Biochemist: The target is a bacterial response regulator, with the sequence MTDRTNGRALVLVVEDYQDAREMYAAYLQFSGYRVAEAANGIEAIEKTLELLPDIILMDLALPKMDGWEATRRLKMDDRTRHIPIVALTGHALAGYREGARQAGCDSFVTKPCLPDALVAEIERMLASGGGPDKRRKRPPRPAGRGR

The starting minibinder is NSYRRRRRRRLLFKIRRLSKRILHRDVKEVKESGDGGEETEEEIRKLVEFYEQLVIKLIKKLKNQ

The two are predicted to dock like this:
């Protein structure tokens, strides 16, 4: 992990329901992560550009700008496309999984999920450099971004 | 480390409190979208069990460090 300056990965949690958002954040902090929060797709994009998190947990059903559109925009932007995005959804419908994949999500988890399952998926995504589909992309490693 | 343990205890407390509120909301939504049959009751039972297991697991992790 090239951006582990303090030894802990930064997770951005995007969820419009405050109690759920705060519960996920508290659990991830309990598990040793740094956490930032966003309540909608617009805020998710702004904070991703500001903080460059190591991974994003994106609820797809967000107000204002939904998570599908936020994901698409983040994956189209050279500055953020390398950041893995795990979709969170309350339904295991085939249409949601297909929509998430088409929007560019790297992984998909149904809510509610056990904390260990969520942490395991985060660790898997971070270890694999962007998700189970390693054929999809490879950001240029040293694009002059330095250190 | 007593600082780390106290911080994790505060996080556990927050998770437990929020889990109860989330469970209440989730059960309400399942009841409103379901038909009140056995599948609806099973879904509610799974939600209750999920949040109970969440808290139990975190308590065990806190004791183990």
């Amino acid at each position: 992990m090239t951006d582990r300056t303090n030894g802990r990965a930064l997770v951005l949690v995007v969820e419009d329901y405050q109690d759920a958002r705060e519960m996920y954040a508290a659990y991830l902090q309990f598990s040793g992560y740094r956490v930032a929060e966003a309540a909608n797709g617009i805020e998710a994009i702004e904070k991703t550009l500001e903080l460059l998190p190591d991974i994003i947990l994106m609820d797809l059903a967000l107000p204002k700008m939904d998570g599908w559109e936020a994901t698409r925009r983040l994956k189209m932007d050279d500055r953020t496309r390398h950041i893995p995005i795990v979709a969170l959804t309350g339904h295991a419908l085939a249409g949601y999984r297909e929509g998430a994949r088409q929007a560019g999500c790297d992984s998909f988890v149904t809510k509610p999920c056990l904390p260990d399952a969520l942490v395991a998926e985060i660790e898997r995504m971070l270890a694999s450099g962007g998700g189970p589909d390693k054929r999809r992309k490879r950001p240029p490693r040293p694009a002059g971004r330095g250190r | 480390n007593s600082y780390r343990r106290r911080r994790r205890r505060r996080l556990l407390f927050k998770i437990r409190r929020l889990s109860k509120r989330i469970l209440h909301r989730d059960v309400k939504e399942v009841k409103e979208s379901g038909d009140g049959g056995e599948e609806t009751e099973e879904e509610i039972r799974k939600l209750v069990e999920f949040y109970e297991q969440l808290v139990i697991k975190l308590i065990k992790k806190l004791k183990n460090q």

Structural biologist: Every structure and binding outcome here is a computer prediction, not a measurement.

Biochemist: What does R8K/I15A do to the binder?

Structural biologist: It is predicted to boost binding and becomes the baseline. In the binder's first helix, Lys8 still rests on target Phe30 but loses arginine's hydrogen bond to that backbone. Ile15 lay against target Met23, Ala26 and Tyr27, whereas alanine only grazes Met23 and Ala26. Binder Leu12 now reaches target Tyr27 and Phe30, and binder Lys14 meets Ala26, though binder Leu58 leaves Phe30. A smaller side chain may let the helix settle differently, but neither mutation is tested alone.

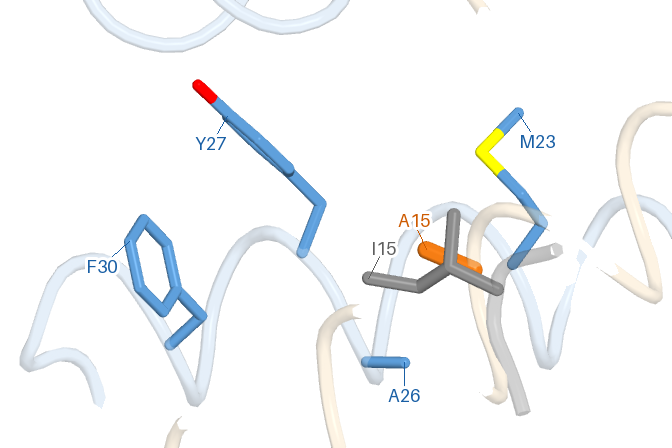
I15A near target Met23, Ala26, Tyr27 and Phe30, with the old side chain gray, the new one orange and target residues blue. The close-ups each come from a single predicted structure, whose polar contacts are dashed; only those that persist from model to model count as bonds in the text.

Biochemist: And K57L, in the second helix?

Structural biologist: Predicted binding gets a further boost, so this carries forward. Lys57 only brushed target Leu114 and Asp116 in the baseline, while leucine sits against Asp116. Binder Tyr51 loses contact with target Pro112. Leucine cannot pair with an acid's charge, so the benefit may come from snugger packing or a steadier helix.

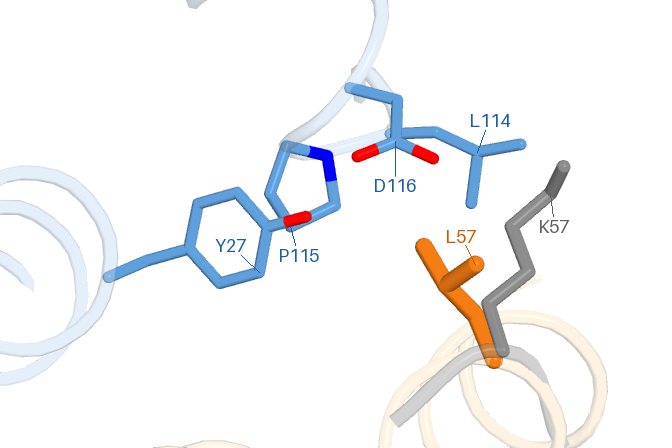
K57L beside target Tyr27, Leu114, Pro115 and Asp116.

Biochemist: How does Y3E/S19A/K61A fare?

Structural biologist: It is predicted to diminish binding sharply, leaving no reliable bound arrangement. Binder Tyr3 had no lasting contact and Ser19 only skimmed target Met23. Binder Lys61, however, lay against target Tyr27 and Phe30 and formed a salt bridge with Asp116. Alanine offers neither that reach nor that charge, making K61A the likeliest cause.

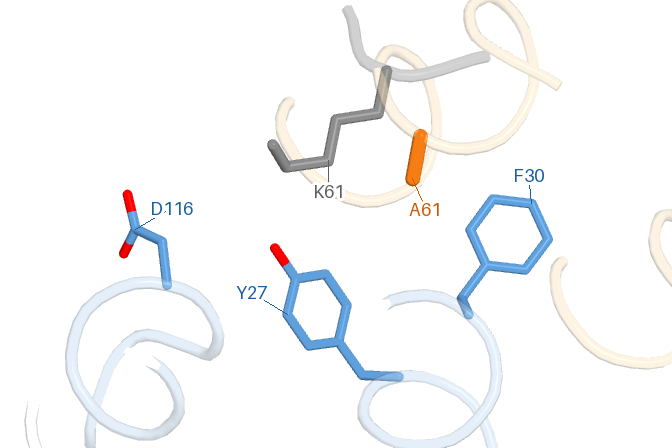
K61A with target Tyr27, Phe30 and Asp116.

Biochemist: What about K14N/R21K/F50I?

Structural biologist: Expect greatly diminished binding, with no dependable placement on the target. Binder Lys14 formed a salt bridge with target Glu22, Arg21 did so with target Asp19, and Phe50 covered the target loop of Pro112, Cys113 and Leu114. Asparagine drops a charge, lysine changes the pairing geometry and isoleucine lacks the broad ring. Any could be responsible.

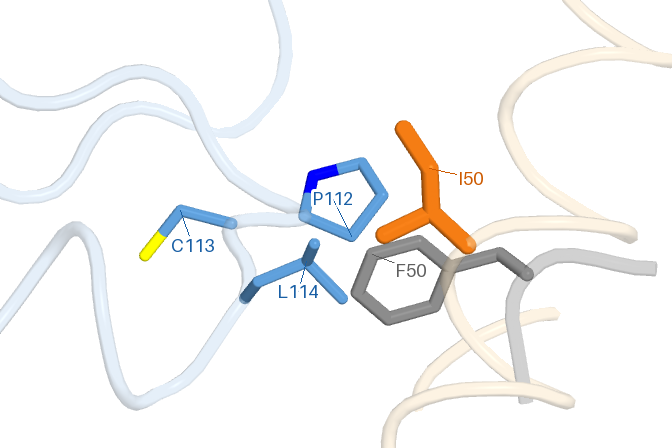
F50I at target Pro112, Cys113 and Leu114.

Biochemist: Does K63A change anything?

Structural biologist: Predicted binding is essentially unchanged, and the baseline stays. Late in the binder's second helix, neither lysine nor alanine engages the target consistently.

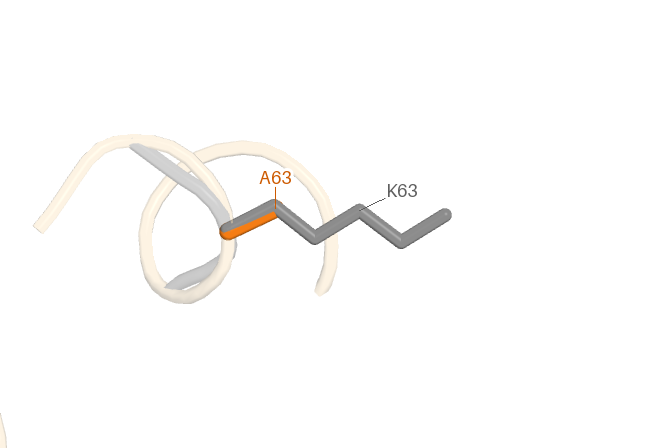
K63A, with no target residue near enough to show.

Biochemist: What happens with I22N/F50Y?

Structural biologist: This mutant is predicted to diminish binding severely, and its position on the target becomes uncertain. Binder Ile22 nestled among target Tyr17, Asp19, Ala20 and Met23, while Phe50 lay on the Pro112 loop. Both mutations put polar groups where nonpolar side chains packed, which may be costly, but their effects cannot be separated.

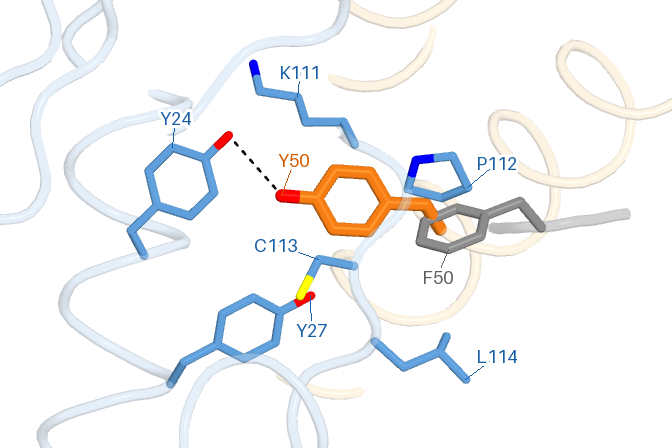
F50Y among target Tyr24, Tyr27, Lys111, Pro112, Cys113 and Leu114.

Biochemist: And K20L/D26K/E42R?

Structural biologist: Together they are predicted to boost binding, giving a new baseline. None of these binder positions holds a steady target contact before or after, so contacts don't explain it. The added positive charge might suit the target's acidic residues, or the binder's fold might benefit.

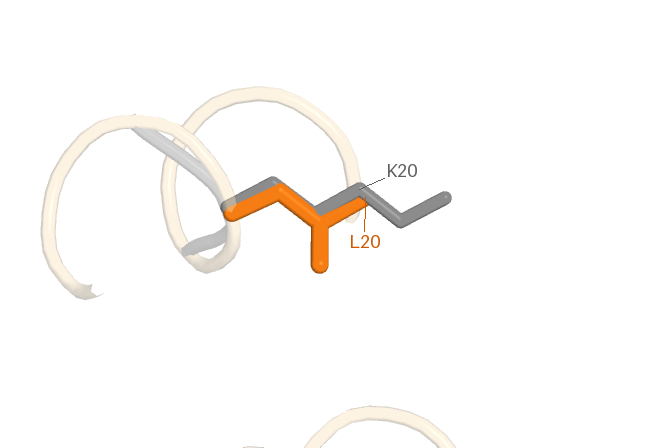
K20L, with no target residue close enough to draw.

Biochemist: What does L54R do?

Structural biologist: It is predicted to diminish binding. Leu54, in the binder's second helix, packed against target Leu114 and Pro115. Arginine keeps Pro115, reaches Met23 and hydrogen-bonds to the Cys113 backbone, but gives up Leu114. The new bond probably fails to repay the cost of placing a charge in a nonpolar patch.

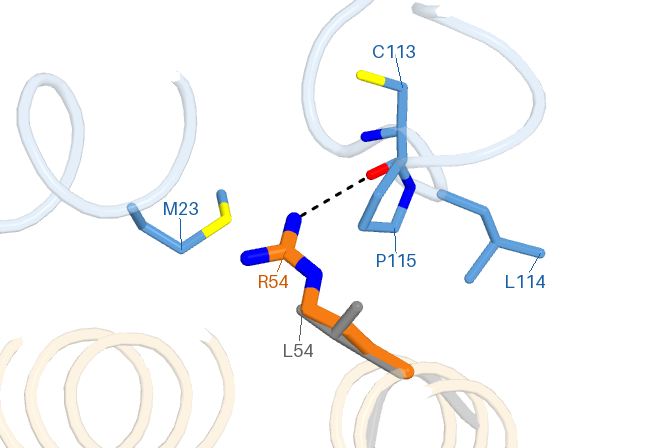
L54R with target Met23, Cys113, Leu114 and Pro115.

Biochemist: How about Y3E/S19A, with Lys61 left in place?

Structural biologist: Binding is predicted to stay about level, so the pair isn't kept. Binder position 3 remains free of steady contacts, Ala19 skims target Met23 as serine did, and binder Leu54 picks up Met23. That strengthens the case against K61A in the earlier mutant, although the baseline has since changed.

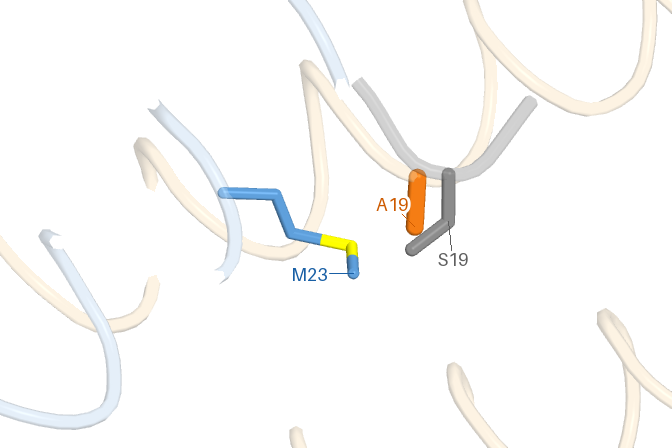
S19A next to target Met23.

Biochemist: What comes of S2M/V48T/L54R?

Structural biologist: The prediction is diminished binding. Binder positions 2 and 48 make no regular target contact in either form. Arg54 again trades target Leu114 for Met23 and the Cys113 backbone, which probably accounts for the decline.

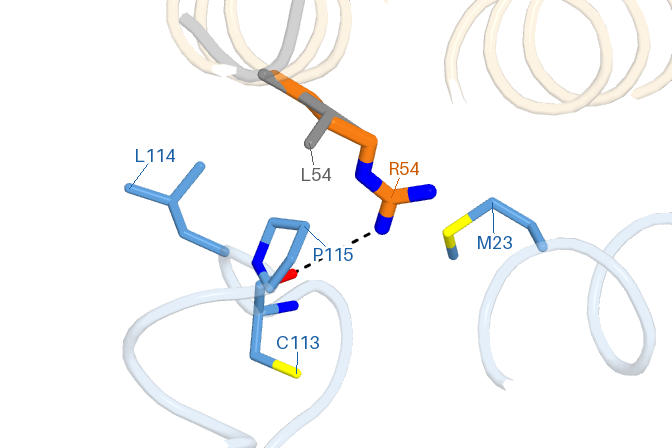
L54R near target Met23, Cys113, Leu114 and Pro115.

Biochemist: And Q53A/L54R?

Structural biologist: Here predicted binding is diminished steeply. Binder Arg54 makes the same exchange, while Ala53 grazes target Leu114 just as glutamine did. The loss exceeds that of L54R alone, suggesting that Gln53 matters in this setting, but the contacts don't show why.

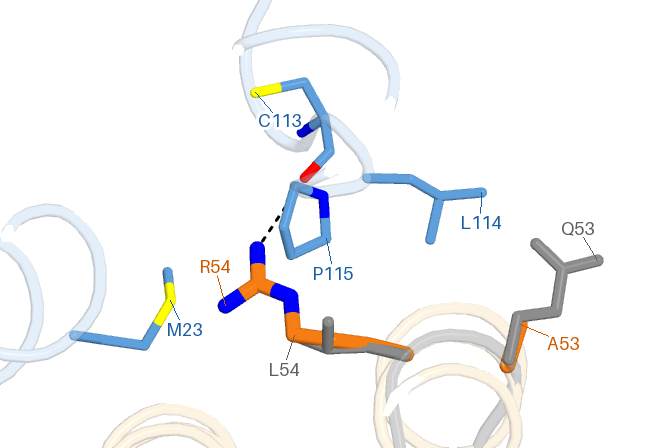
Q53A/L54R beside target Met23, Cys113, Leu114 and Pro115.

Biochemist: What is the outcome for A15R/S19V?

Structural biologist: It is predicted to diminish binding drastically, and no convincing complex emerges. Binder Ala15 sat lightly against target Met23 and Ala26, and Ser19 against Met23. A long, charged arginine may crowd that target helix, while branched valine is a poor helix former. Either or both could matter.

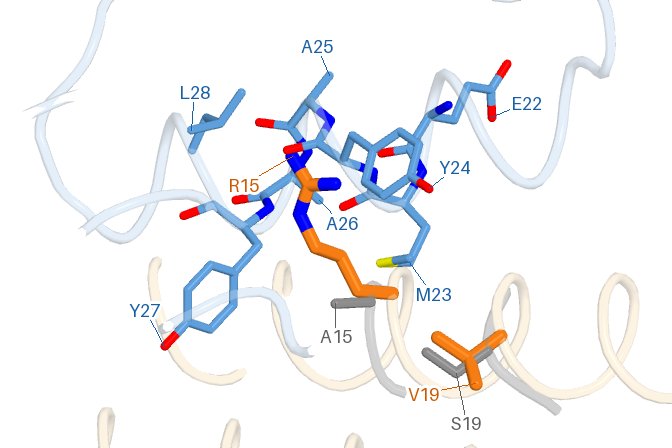
A15R/S19V, overlaid on the baseline's pose, along target residues Glu22 through Leu28.

Biochemist: How does S2M/R4E/L54R compare with the baseline?

Structural biologist: Binding is predicted to diminish. Binder positions 2 and 4 have no stable target contact before or after. Arg54 leaves target Leu114 and rests on Met23 and Pro115, this time without the backbone hydrogen bond. With or without that bond, arginine seems less suitable than leucine.

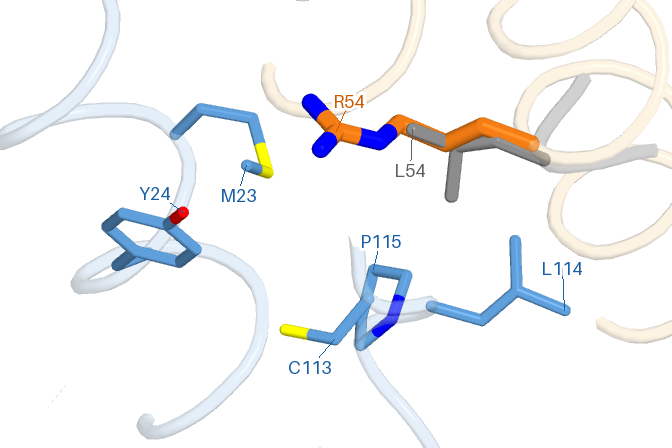
L54R among target Met23, Tyr24, Cys113, Leu114 and Pro115.

Biochemist: What about I22F/F50Y?

Structural biologist: Predicted binding is heavily diminished. Binder Phe22 keeps target Tyr17, Asp19 and Ala20 but loses Met23. Tyr50 retains the loop contacts and adds a hydrogen bond to the target Cys113 backbone. Binder Arg25 also gains a salt bridge with target Asp19, and Leu54 reaches Met23. These additions don't explain a loss, though the larger side chains may fit poorly. F50Y appears in both mutants that alter Ile22, so neither position is isolated.

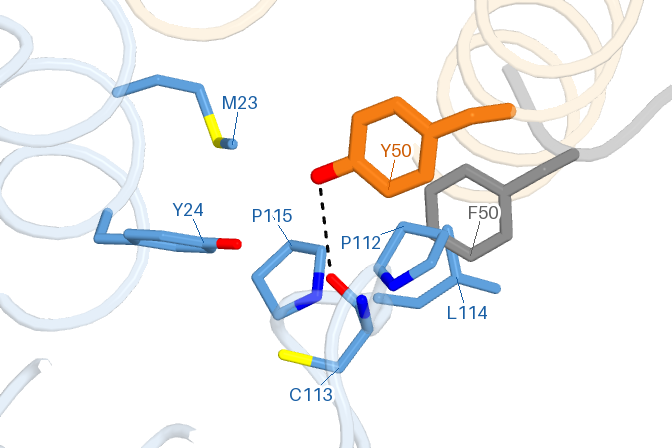
F50Y with target Met23, Tyr24 and Pro112 through Pro115.

Biochemist: And R7K/R21A?

Structural biologist: That pair is predicted to diminish binding substantially. Binder Arg7 sat near the like charge of target Arg8, and lysine has no steady contact. Ala21 loses arginine's packing and salt bridge with target Asp19, and binder Lys14 slips off target Ala26. The missing bridge is the most plausible cause, since easing a repulsion would ordinarily help.

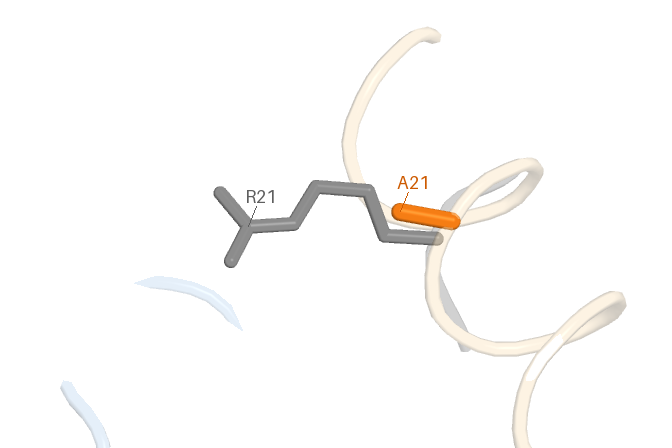
R21A, with the old binder overlaid on the new pose and no target residue close enough to draw.

Biochemist: What does R7S/L11I/Q53W give?

Structural biologist: Strongly diminished binding is predicted, without a trustworthy bound structure. Serine removes the binder's charge near target Arg8. Binder Leu11 lay against target Ala26, Gln29 and Phe30, a fit that isoleucine's different branching may spoil. Tryptophan adds considerable bulk where Gln53 just brushed target Leu114. No single mutation can be blamed.

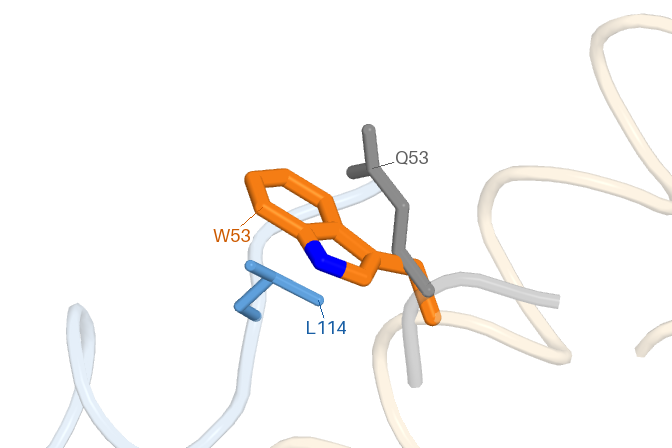
Q53W, overlaid on the baseline's pose, near target Leu114.

Biochemist: How does R21V/L57F turn out?

Structural biologist: It is predicted to diminish binding by a wide margin. Binder Val21 hardly reaches target Asp19 and cannot form the salt bridge. Phe57 keeps leucine's contact with target Asp116 and adds Tyr27 and Pro115. As with R21A, losing the charge pair is the likely cost, leaving phenylalanine's own effect unknown.

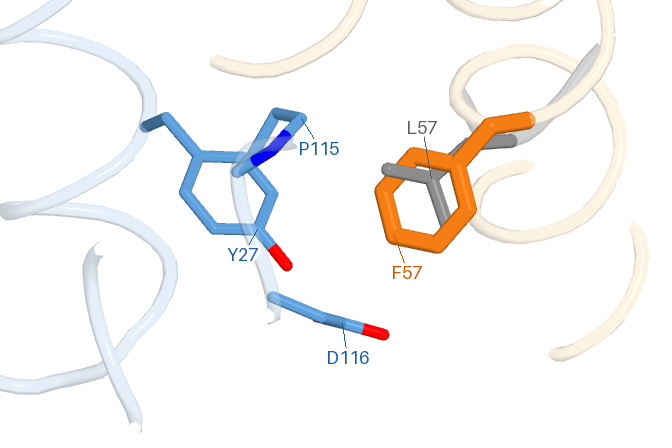
L57F against target Tyr27, Pro115 and Asp116.

Biochemist: And R5K/L54R/Q65V?

Structural biologist: The mutant shows diminished binding in the prediction. Binder position 5 has no persistent contact either way, and terminal Val65 skims target Phe30 as glutamine did. Arg54 once more swaps target Leu114 for Met23 and the Cys113 backbone, with a decline resembling that of L54R alone.

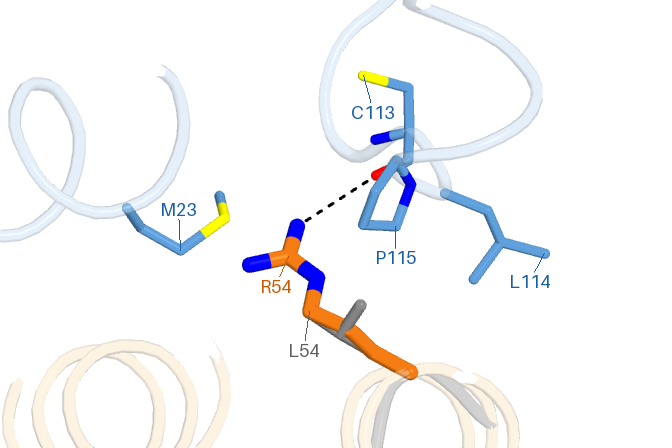
L54R beside target Met23, Cys113, Leu114 and Pro115.

Biochemist: What does S2N do?

Structural biologist: Predicted binding hardly moves, and the baseline stands. At the start of the binder's first helix, neither serine nor asparagine has a steady hold on the target.

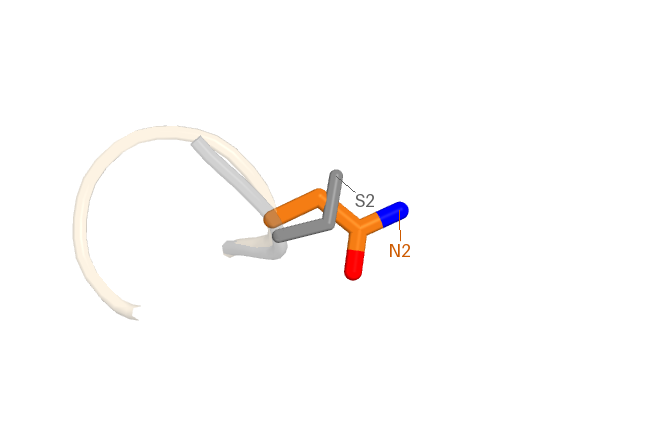
S2N, with no target residue near enough to show.

Biochemist: Which design comes out best overall?

Structural biologist: The one carrying R8K/I15A/K20L/D26K/E42R/K57L, which is predicted to boost binding greatly over the start and has a confidently modelled interface. Its sequence is NSYRRRRKRRLLFKARRLSLRILHRKVKEVKESGDGGEETEREIRKLVEFYEQLVILLIKKLKNQ

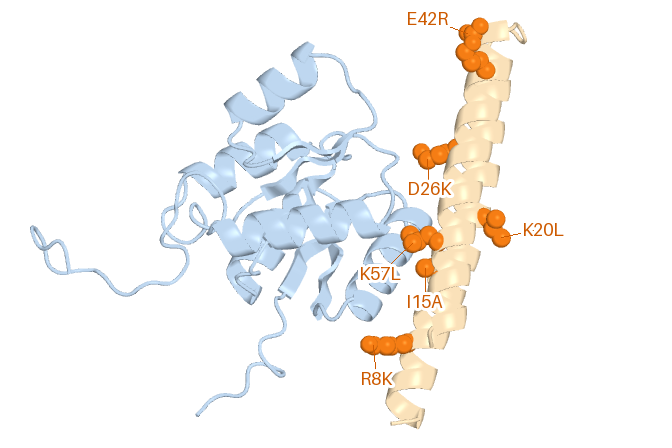
The whole final complex, with the target pale blue, the binder pale orange and side chains that differ from the start as orange spheres.

Biochemist: So what does this target want from a binder?

Structural biologist: The predictions favor two helices presenting mostly nonpolar side chains, with positive charges near the target's acids. On the binder's first helix, Lys8, Leu11 and Leu12 gather around target Phe30, Leu18 and Ile22 cover the stretch from Asp19 to Met23, and Arg25 rests on target Tyr17. A small residue appears to suit binder position 15, and Arg21 supplies the salt bridge to target Asp19.

On the second helix, they favor Phe50 over target Pro112, Cys113 and Leu114, Leu54 against Leu114 and Pro115, and Leu57 beside Asp116. Binder Leu58 meets target Tyr27, and the long Lys61 reaches Phe30. Away from the interface, Leu20, Lys26 and Arg42 help as a set, while binder positions 2, 3 and 63 tolerate the substitutions tried.

The clearest thing to avoid is arginine at binder position 54. Shortening Arg21 or Lys61, replacing Ile22 or Phe50, and putting arginine at position 15 also look unfavorable, though that evidence comes from combined mutations. An extra hydrogen bond is no guarantee of stronger predicted binding, so preserve the nonpolar fit and the Asp19 salt bridge first.